Engineer: The target is a bacterial DUF2262 domain-containing protein: MVIEIEQLTEKDFLQGNKPFSSLFHVSIWNSQPRIKILSKQEIDNVSISPIIKAVLLWVNNNRESCSEAAIEEGMILLAEEWMKDEDSKVIDEKDCYLTIDKEKVFLPITQTDFCNSLRVQSIVFSIEEGIIDMYINSIPDYYTGHVIWYNLIIKNGKIECECNGLEG

The starting minibinder is: MSRLERILEILKRDLKRLIRRYKHYERRYIENGGDPDLEIILEFLMELIMFILRLYRRVEKRIEAEAAQ

The two are predicted to dock like this:
């Protein structure tokens, strides 16, 4: 079930009687990421819910910041070199390559193309550790199914993202 | 620094980080007695590491070819 971020309530965080965890989907950047909340102890959903919603809203409103962080880490350069595979080249077009899903990618990949390619696959909140992991894939698939890993950081009431590069 | 040399630096950085991540998850996999979720992570990390190594070698060959011109 996909939930709009603004419609999340405390009930959406109450998932089962197992080790305290929740799993749901929200709409972000024309994608439906999995949101996973992990805790070793019972969670006070009243106190946690506003924080989680704030992070999700920040991500939805800050696609460009996430894109810029990846570009600074060289992800466009890596994508371009990844696509330059002799077996993937479209012979009758200049600087055109196919992804594994047969989508055409023309080089160079512009910053706008890259930003628009980003989709959030999942966000994992590890409550006790205070860690927020975000995993982003691209459409077209520049990295053959691999994802870009970010950490989302709450610092002095502000949310920031750090791009860590490719992850499995 | 040339474009290709810059790409090599990115690949070196990513390779070092991925190997560290692989060792981290491998240690947890052993400690947890073979958790299937960790096994999947290890497989994806190894596939990515191997591809990064192949790409690194391909870029090295291109740098060598340009230097010979």

Analyst: All structures and outcomes here are computed predictions, untested by experiment.

Engineer: How would E to D at binder position 47 change engagement with the target?

Analyst: Predicted engagement is essentially unchanged. Neither acid makes a lasting target contact from this spot on helix 2. The starting design remains the parent.

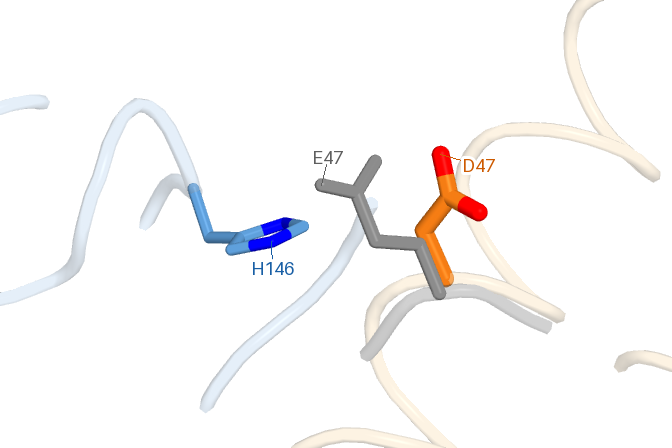
E to D at position 47 near target H146, with the old side chain gray, the new orange and target residues blue. These views use one predicted model apiece and draw its polar contacts as dashes; the text goes by what most predictions agree on, which may be fewer bonds.

Engineer: Estimate whether I to L at 10, R to I at 21 and R to K at 62 together improve, impair or maintain binding.

Analyst: They likely maintain it, so the parent stays. The pose changes, and position 10 leaves target G74 and L77, 21 leaves W149 and E167, and 62 loses its E81 salt bridge. The contacts don't explain this tolerance.

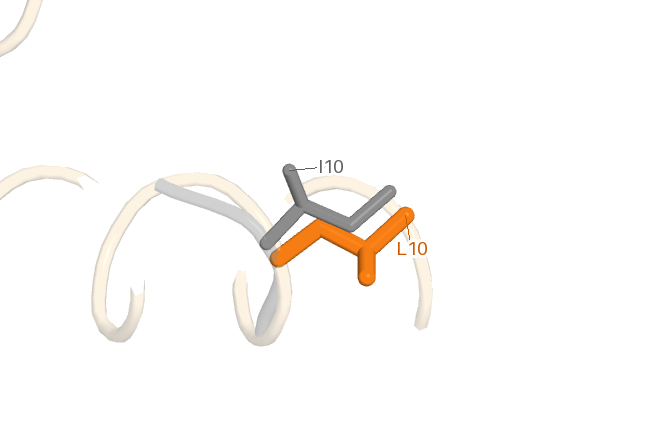
I to L at position 10, with the old binder overlaid on the new pose.

Engineer: Is the mutant with L to Y at 11 stronger or weaker than the parent?

Analyst: Far weaker, by prediction. This helix 1 leucine rests against target L78, and the mutant cannot be placed reliably. The bulky tyrosine ring may not fit.

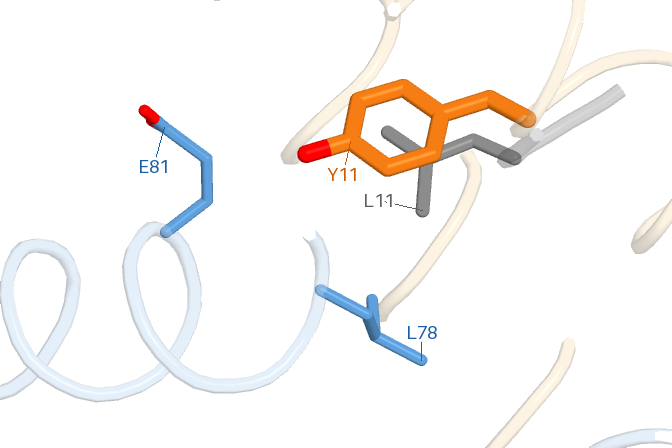
L to Y at position 11, with target L78 and E81.

Engineer: Does F to K at 51 make the association less stable?

Analyst: No, it is predicted to be more stable, and this becomes the parent. Lysine keeps phenylalanine's packing against target W82 and adds salt bridges to D85 and E86, while binder R54 also pairs with D85. These charge pairs may outweigh the packing lost at target L78 and E81.

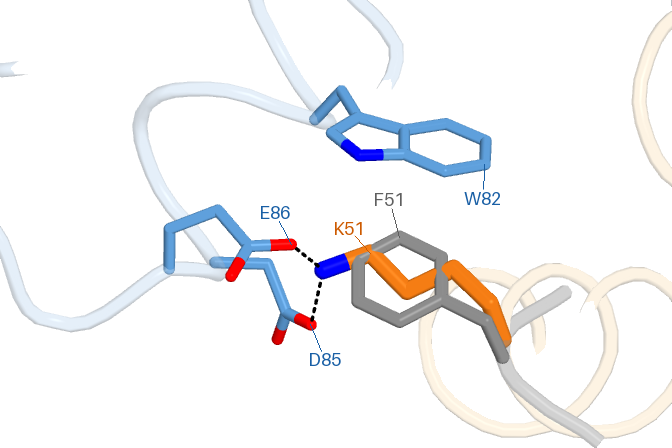
F to K at position 51, with target W82, D85 and E86.

Engineer: Does L to I at 18 disrupt association?

Analyst: Yes, modelled association weakens, so leucine stays. It grazes target L166 and E167 from helix 1, whereas isoleucine grazes only L166. Binder R17 loses packing against target G165, though binder L11 regains L78. These small shifts offer no clear cause.

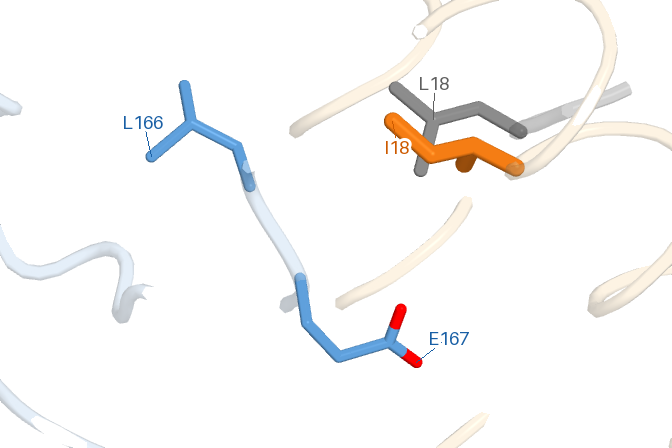
L to I at position 18, with target L166 and E167.

Engineer: How would R to Q at 58 change engagement?

Analyst: Computed engagement holds level, and the parent stays. On helix 2, arginine's packing and salt bridge with target D85 give way to a hydrogen bond, which may be an adequate substitute.

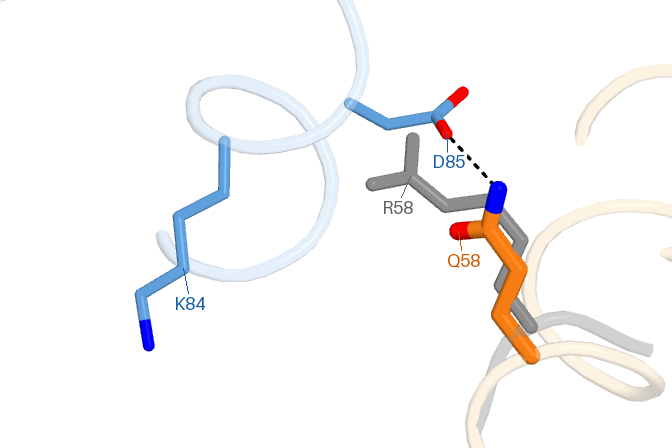
R to Q at position 58, with target K84 and D85.

Engineer: Would R to T at 54 improve, impair or maintain binding?

Analyst: It likely maintains binding and isn't adopted. Threonine gives up the salt bridge to target D85, perhaps cheaply because binder K51 and R58 already pair with that acid.

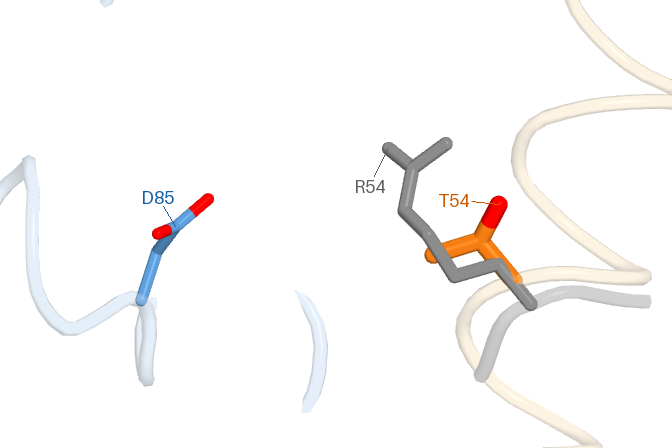
R to T at position 54, with target D85.

Engineer: Does D to Q at 14 give a stronger binder or a weaker one?

Analyst: A stronger one in the predictions, and it becomes the parent. The helix 1 aspartate only brushes target L78. Glutamine lies against target G165 and hydrogen-bonds to the L166 backbone, while binder R17 shifts its packing from G165 to N164. The longer, neutral amide can donate a hydrogen bond, which probably suits this strand.

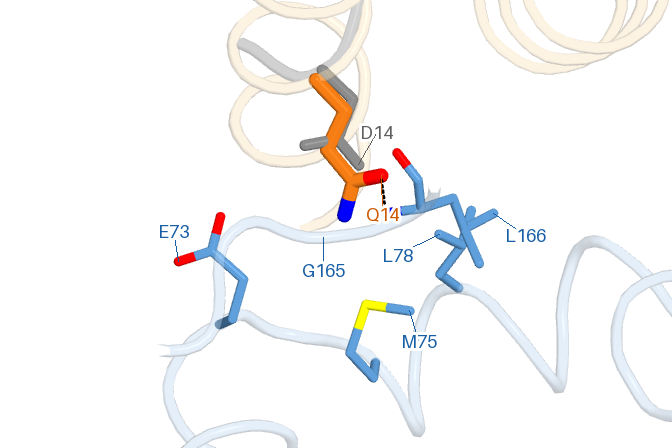
D to Q at position 14, with target E73, M75, L78, G165 and L166.

Engineer: Do R to L at 21, K to E at 51 and R to P at 58 make the association less stable?

Analyst: Yes, far less stable in the model, so they are dropped. Position 21 loses target W149 and the E167 salt bridge. Position 51 keeps W82 but trades its D85 and E86 bridges for packing and a hydrogen bond with H146. Proline loses arginine's hold on target E81, K84 and D85, and may distort helix 2. No single mutation can be assigned the blame.

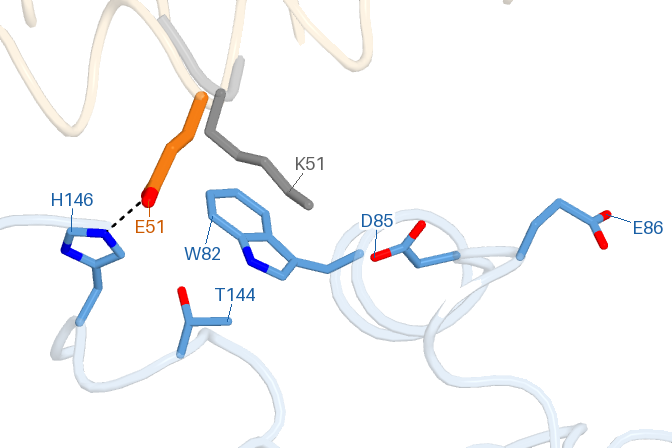
K to E at position 51, with target W82, D85, E86 and H146.

Engineer: Does R to Q at 6 disrupt association?

Analyst: No, predicted association is about the same, and the parent stays. Packing against target L77 fades to a light touch and binder R3 loses its bridge to target E81, so both seem dispensable here.

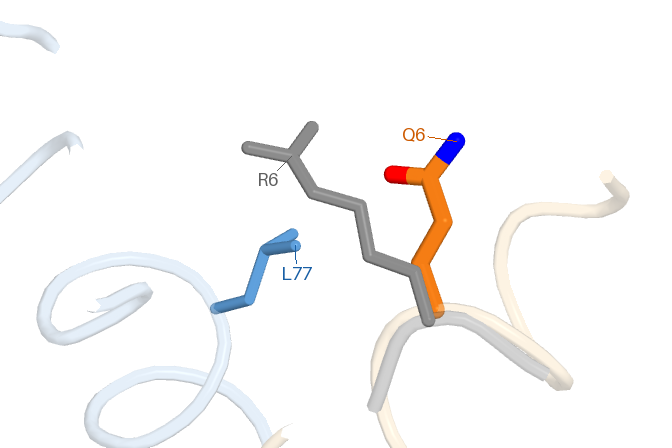
R to Q at position 6, with target L77.

Engineer: How would L to V at 48, K to D at 51 and R to K at 62 change engagement?

Analyst: They strengthen predicted engagement, and all three enter the parent. Valine keeps target H146, L166 and E167, exchanging W82 for G168. Aspartate stays against W82 and hydrogen-bonds to H146 instead of bridging to D85 and E86. Lysine keeps the E81 bridge without arginine's close approach to the positive target K84. Binder Q14 also gains a hydrogen bond to target E73. The credit belongs to the set.

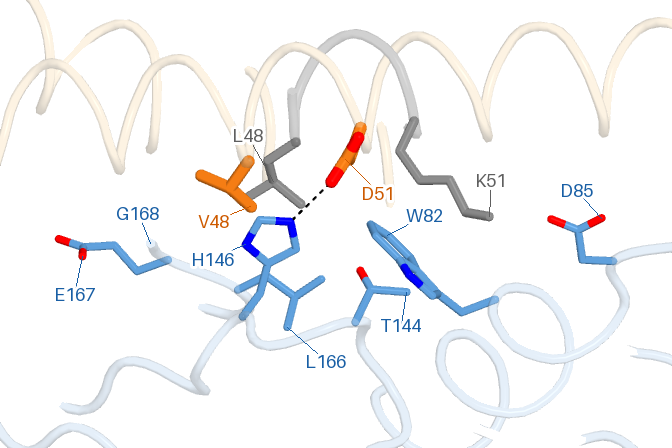
L to V at position 48 and K to D at 51, with target W82, H146, L166, E167 and G168.

Engineer: Estimate whether V to Q at 48 improves, impairs or maintains binding.

Analyst: It likely impairs binding severely. Glutamine hydrogen-bonds to target H146 but loses valine's packing against L166 and G168, and binder Q14 and R21 lose their links to target E73 and D133. A longer, polar side chain seems ill suited to this patch.

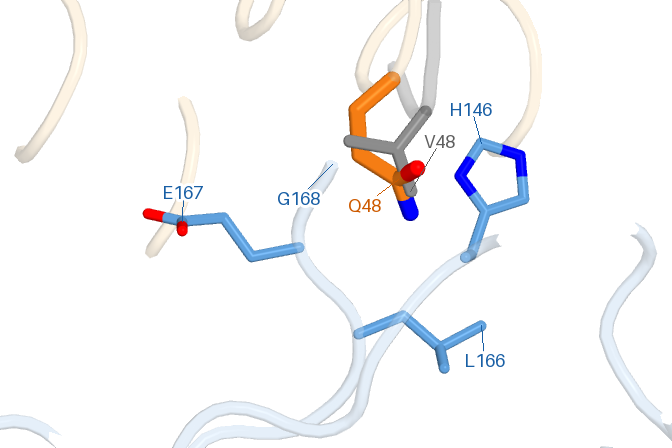
V to Q at position 48, with target H146, L166, E167 and G168.

Engineer: And V to H at 48: stronger than the parent, or weaker?

Analyst: Much weaker, as modelled, so valine stays. Histidine retains target H146, L166 and E167 but not G168, and the same E73 and D133 links vanish. Since leucine is accommodated in earlier parents, polarity or shape may matter more than size alone.

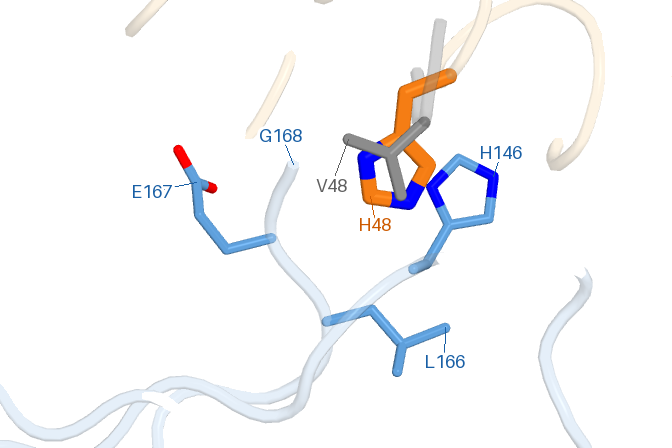
V to H at position 48, with target H146, L166, E167 and G168.

Engineer: Do E to D at 47, D to S at 51 and L to K at 55 destabilize the association?

Analyst: No, expected stability is similar, and the parent stays. Position 47 still only skims target H146, while serine preserves the hydrogen bond to it. Lysine loses leucine's contact with target E81 but keeps W82, plausibly through its hydrocarbon stem.

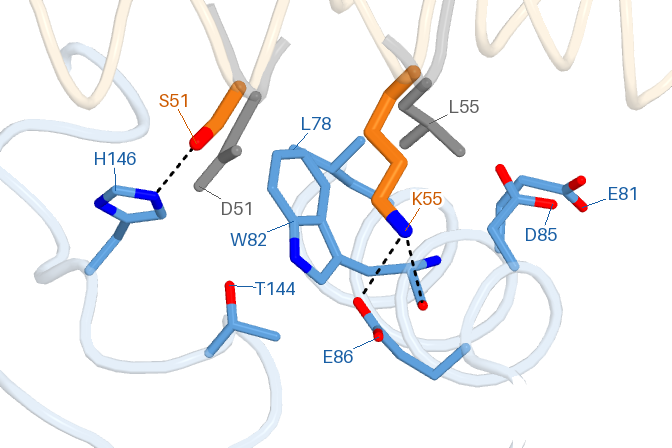
L to K at position 55 and D to S at 51, with target E81, W82 and H146.

Engineer: Does L to A at 4 disrupt association?

Analyst: No, it is predicted to matter little and isn't kept. Leucine, early in helix 1, hardly reaches target E81, so alanine has little contact to lose.

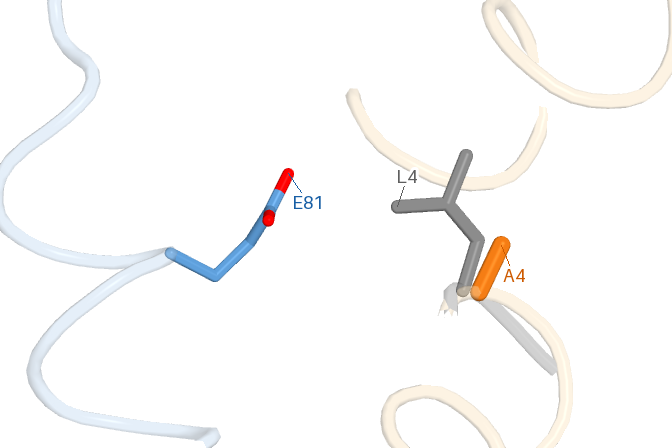
L to A at position 4, with target E81.

Engineer: How would K to T at 62 change engagement?

Analyst: Modelled engagement is about equal, and the parent stays. The salt bridge to target E81 disappears, suggesting that this pairing late in helix 2 contributes little.

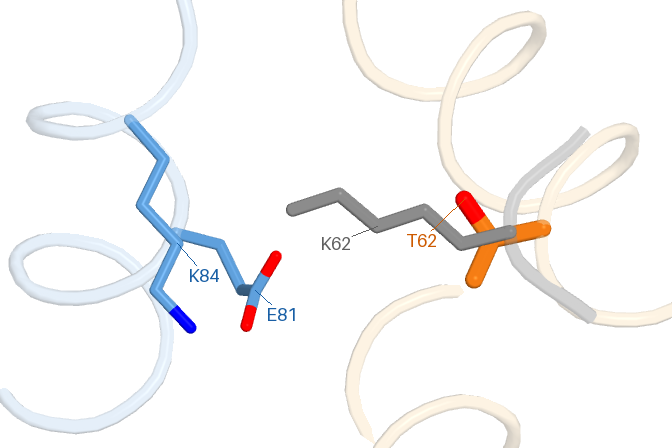
K to T at position 62, with target E81 and K84.

Engineer: On this parent, does L to I at 18 improve, impair or maintain binding?

Analyst: It likely maintains binding, and leucine stays. Packing against target E167 gives way to a glancing contact with L166. The same mutation hurts an earlier parent, so its effect appears to depend on the surrounding residues.

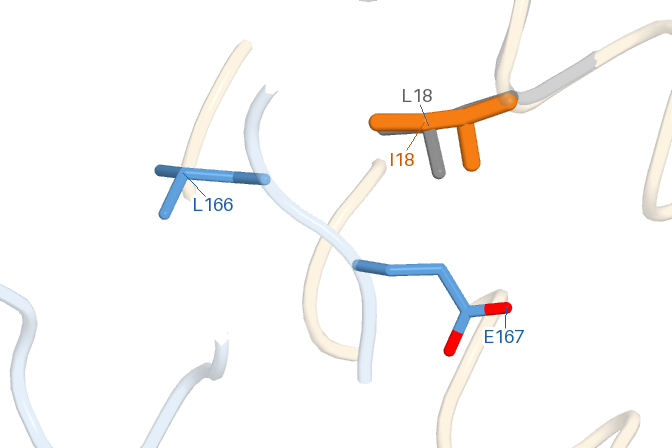
L to I at position 18, with target L166 and E167.

Engineer: Is the mutant with L to I at 55 stronger or weaker?

Analyst: Neither; it is expected to bind equivalently and isn't adopted. Isoleucine keeps target W82 but loses E81, while binder R58 gains a salt bridge to E81, possibly compensating.

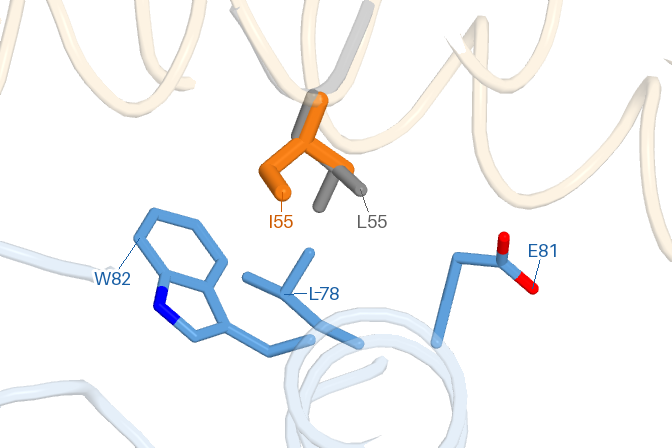
L to I at position 55, with target L78, E81 and W82.

Engineer: Do L to I at 11, E to D at 47 and K to T at 62 make the association less stable?

Analyst: No, computed stability is much the same, and the parent stays. Position 11 loosens against target L78, 47 still skims H146, and 62 loses its E81 bridge. Isoleucine's similarity to leucine may explain why it is tolerated where tyrosine is not.

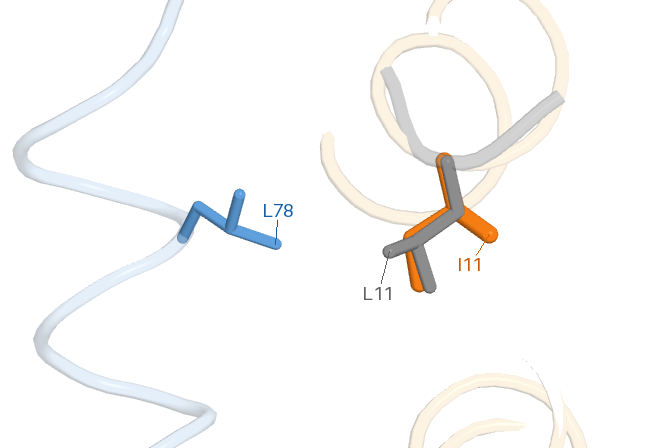
L to I at position 11, with target L78.

Engineer: Which design is best overall?

Analyst: The one carrying D to Q at 14, L to V at 48, F to D at 51 and R to K at 62. It has a confidently modelled interface and is predicted to bind far better than the start: MSRLERILEILKRQLKRLIRRYKHYERRYIENGGDPDLEIILEFLMEVIMDILRLYRRVEKKIEAEAAQ

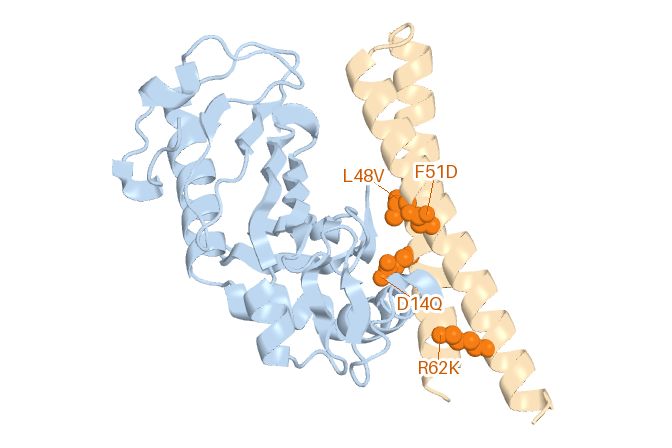
The final complex, with the target pale blue, the binder pale orange and mutated side chains as orange spheres.

Engineer: What does this target want from a binder?

Analyst: The predictions favor a close fit along target residues 164 to 168, with a compact nonpolar side chain at binder position 48 and glutamine at 14 reaching the backbone. Binder R17 and R21 add hydrogen bonds and salt bridges, though neither is tested alone. Aliphatic residues at 7, 10 and 11 cover the target helix around L77 and L78, while those at 52 and 55 meet W82. Position 51 does well combining W82 packing with a polar contact: lysine to target D85 and E86, or, alongside V48, aspartate or serine to H146.

Binder positions 4, 6, 47, 54 and 62 tolerate the substitutions tried. The predictions argue against tyrosine at 11, glutamine or histidine at 48, and the combination of leucine at 21, glutamate at 51 and proline at 58. Isoleucine at 18 is neutral at best.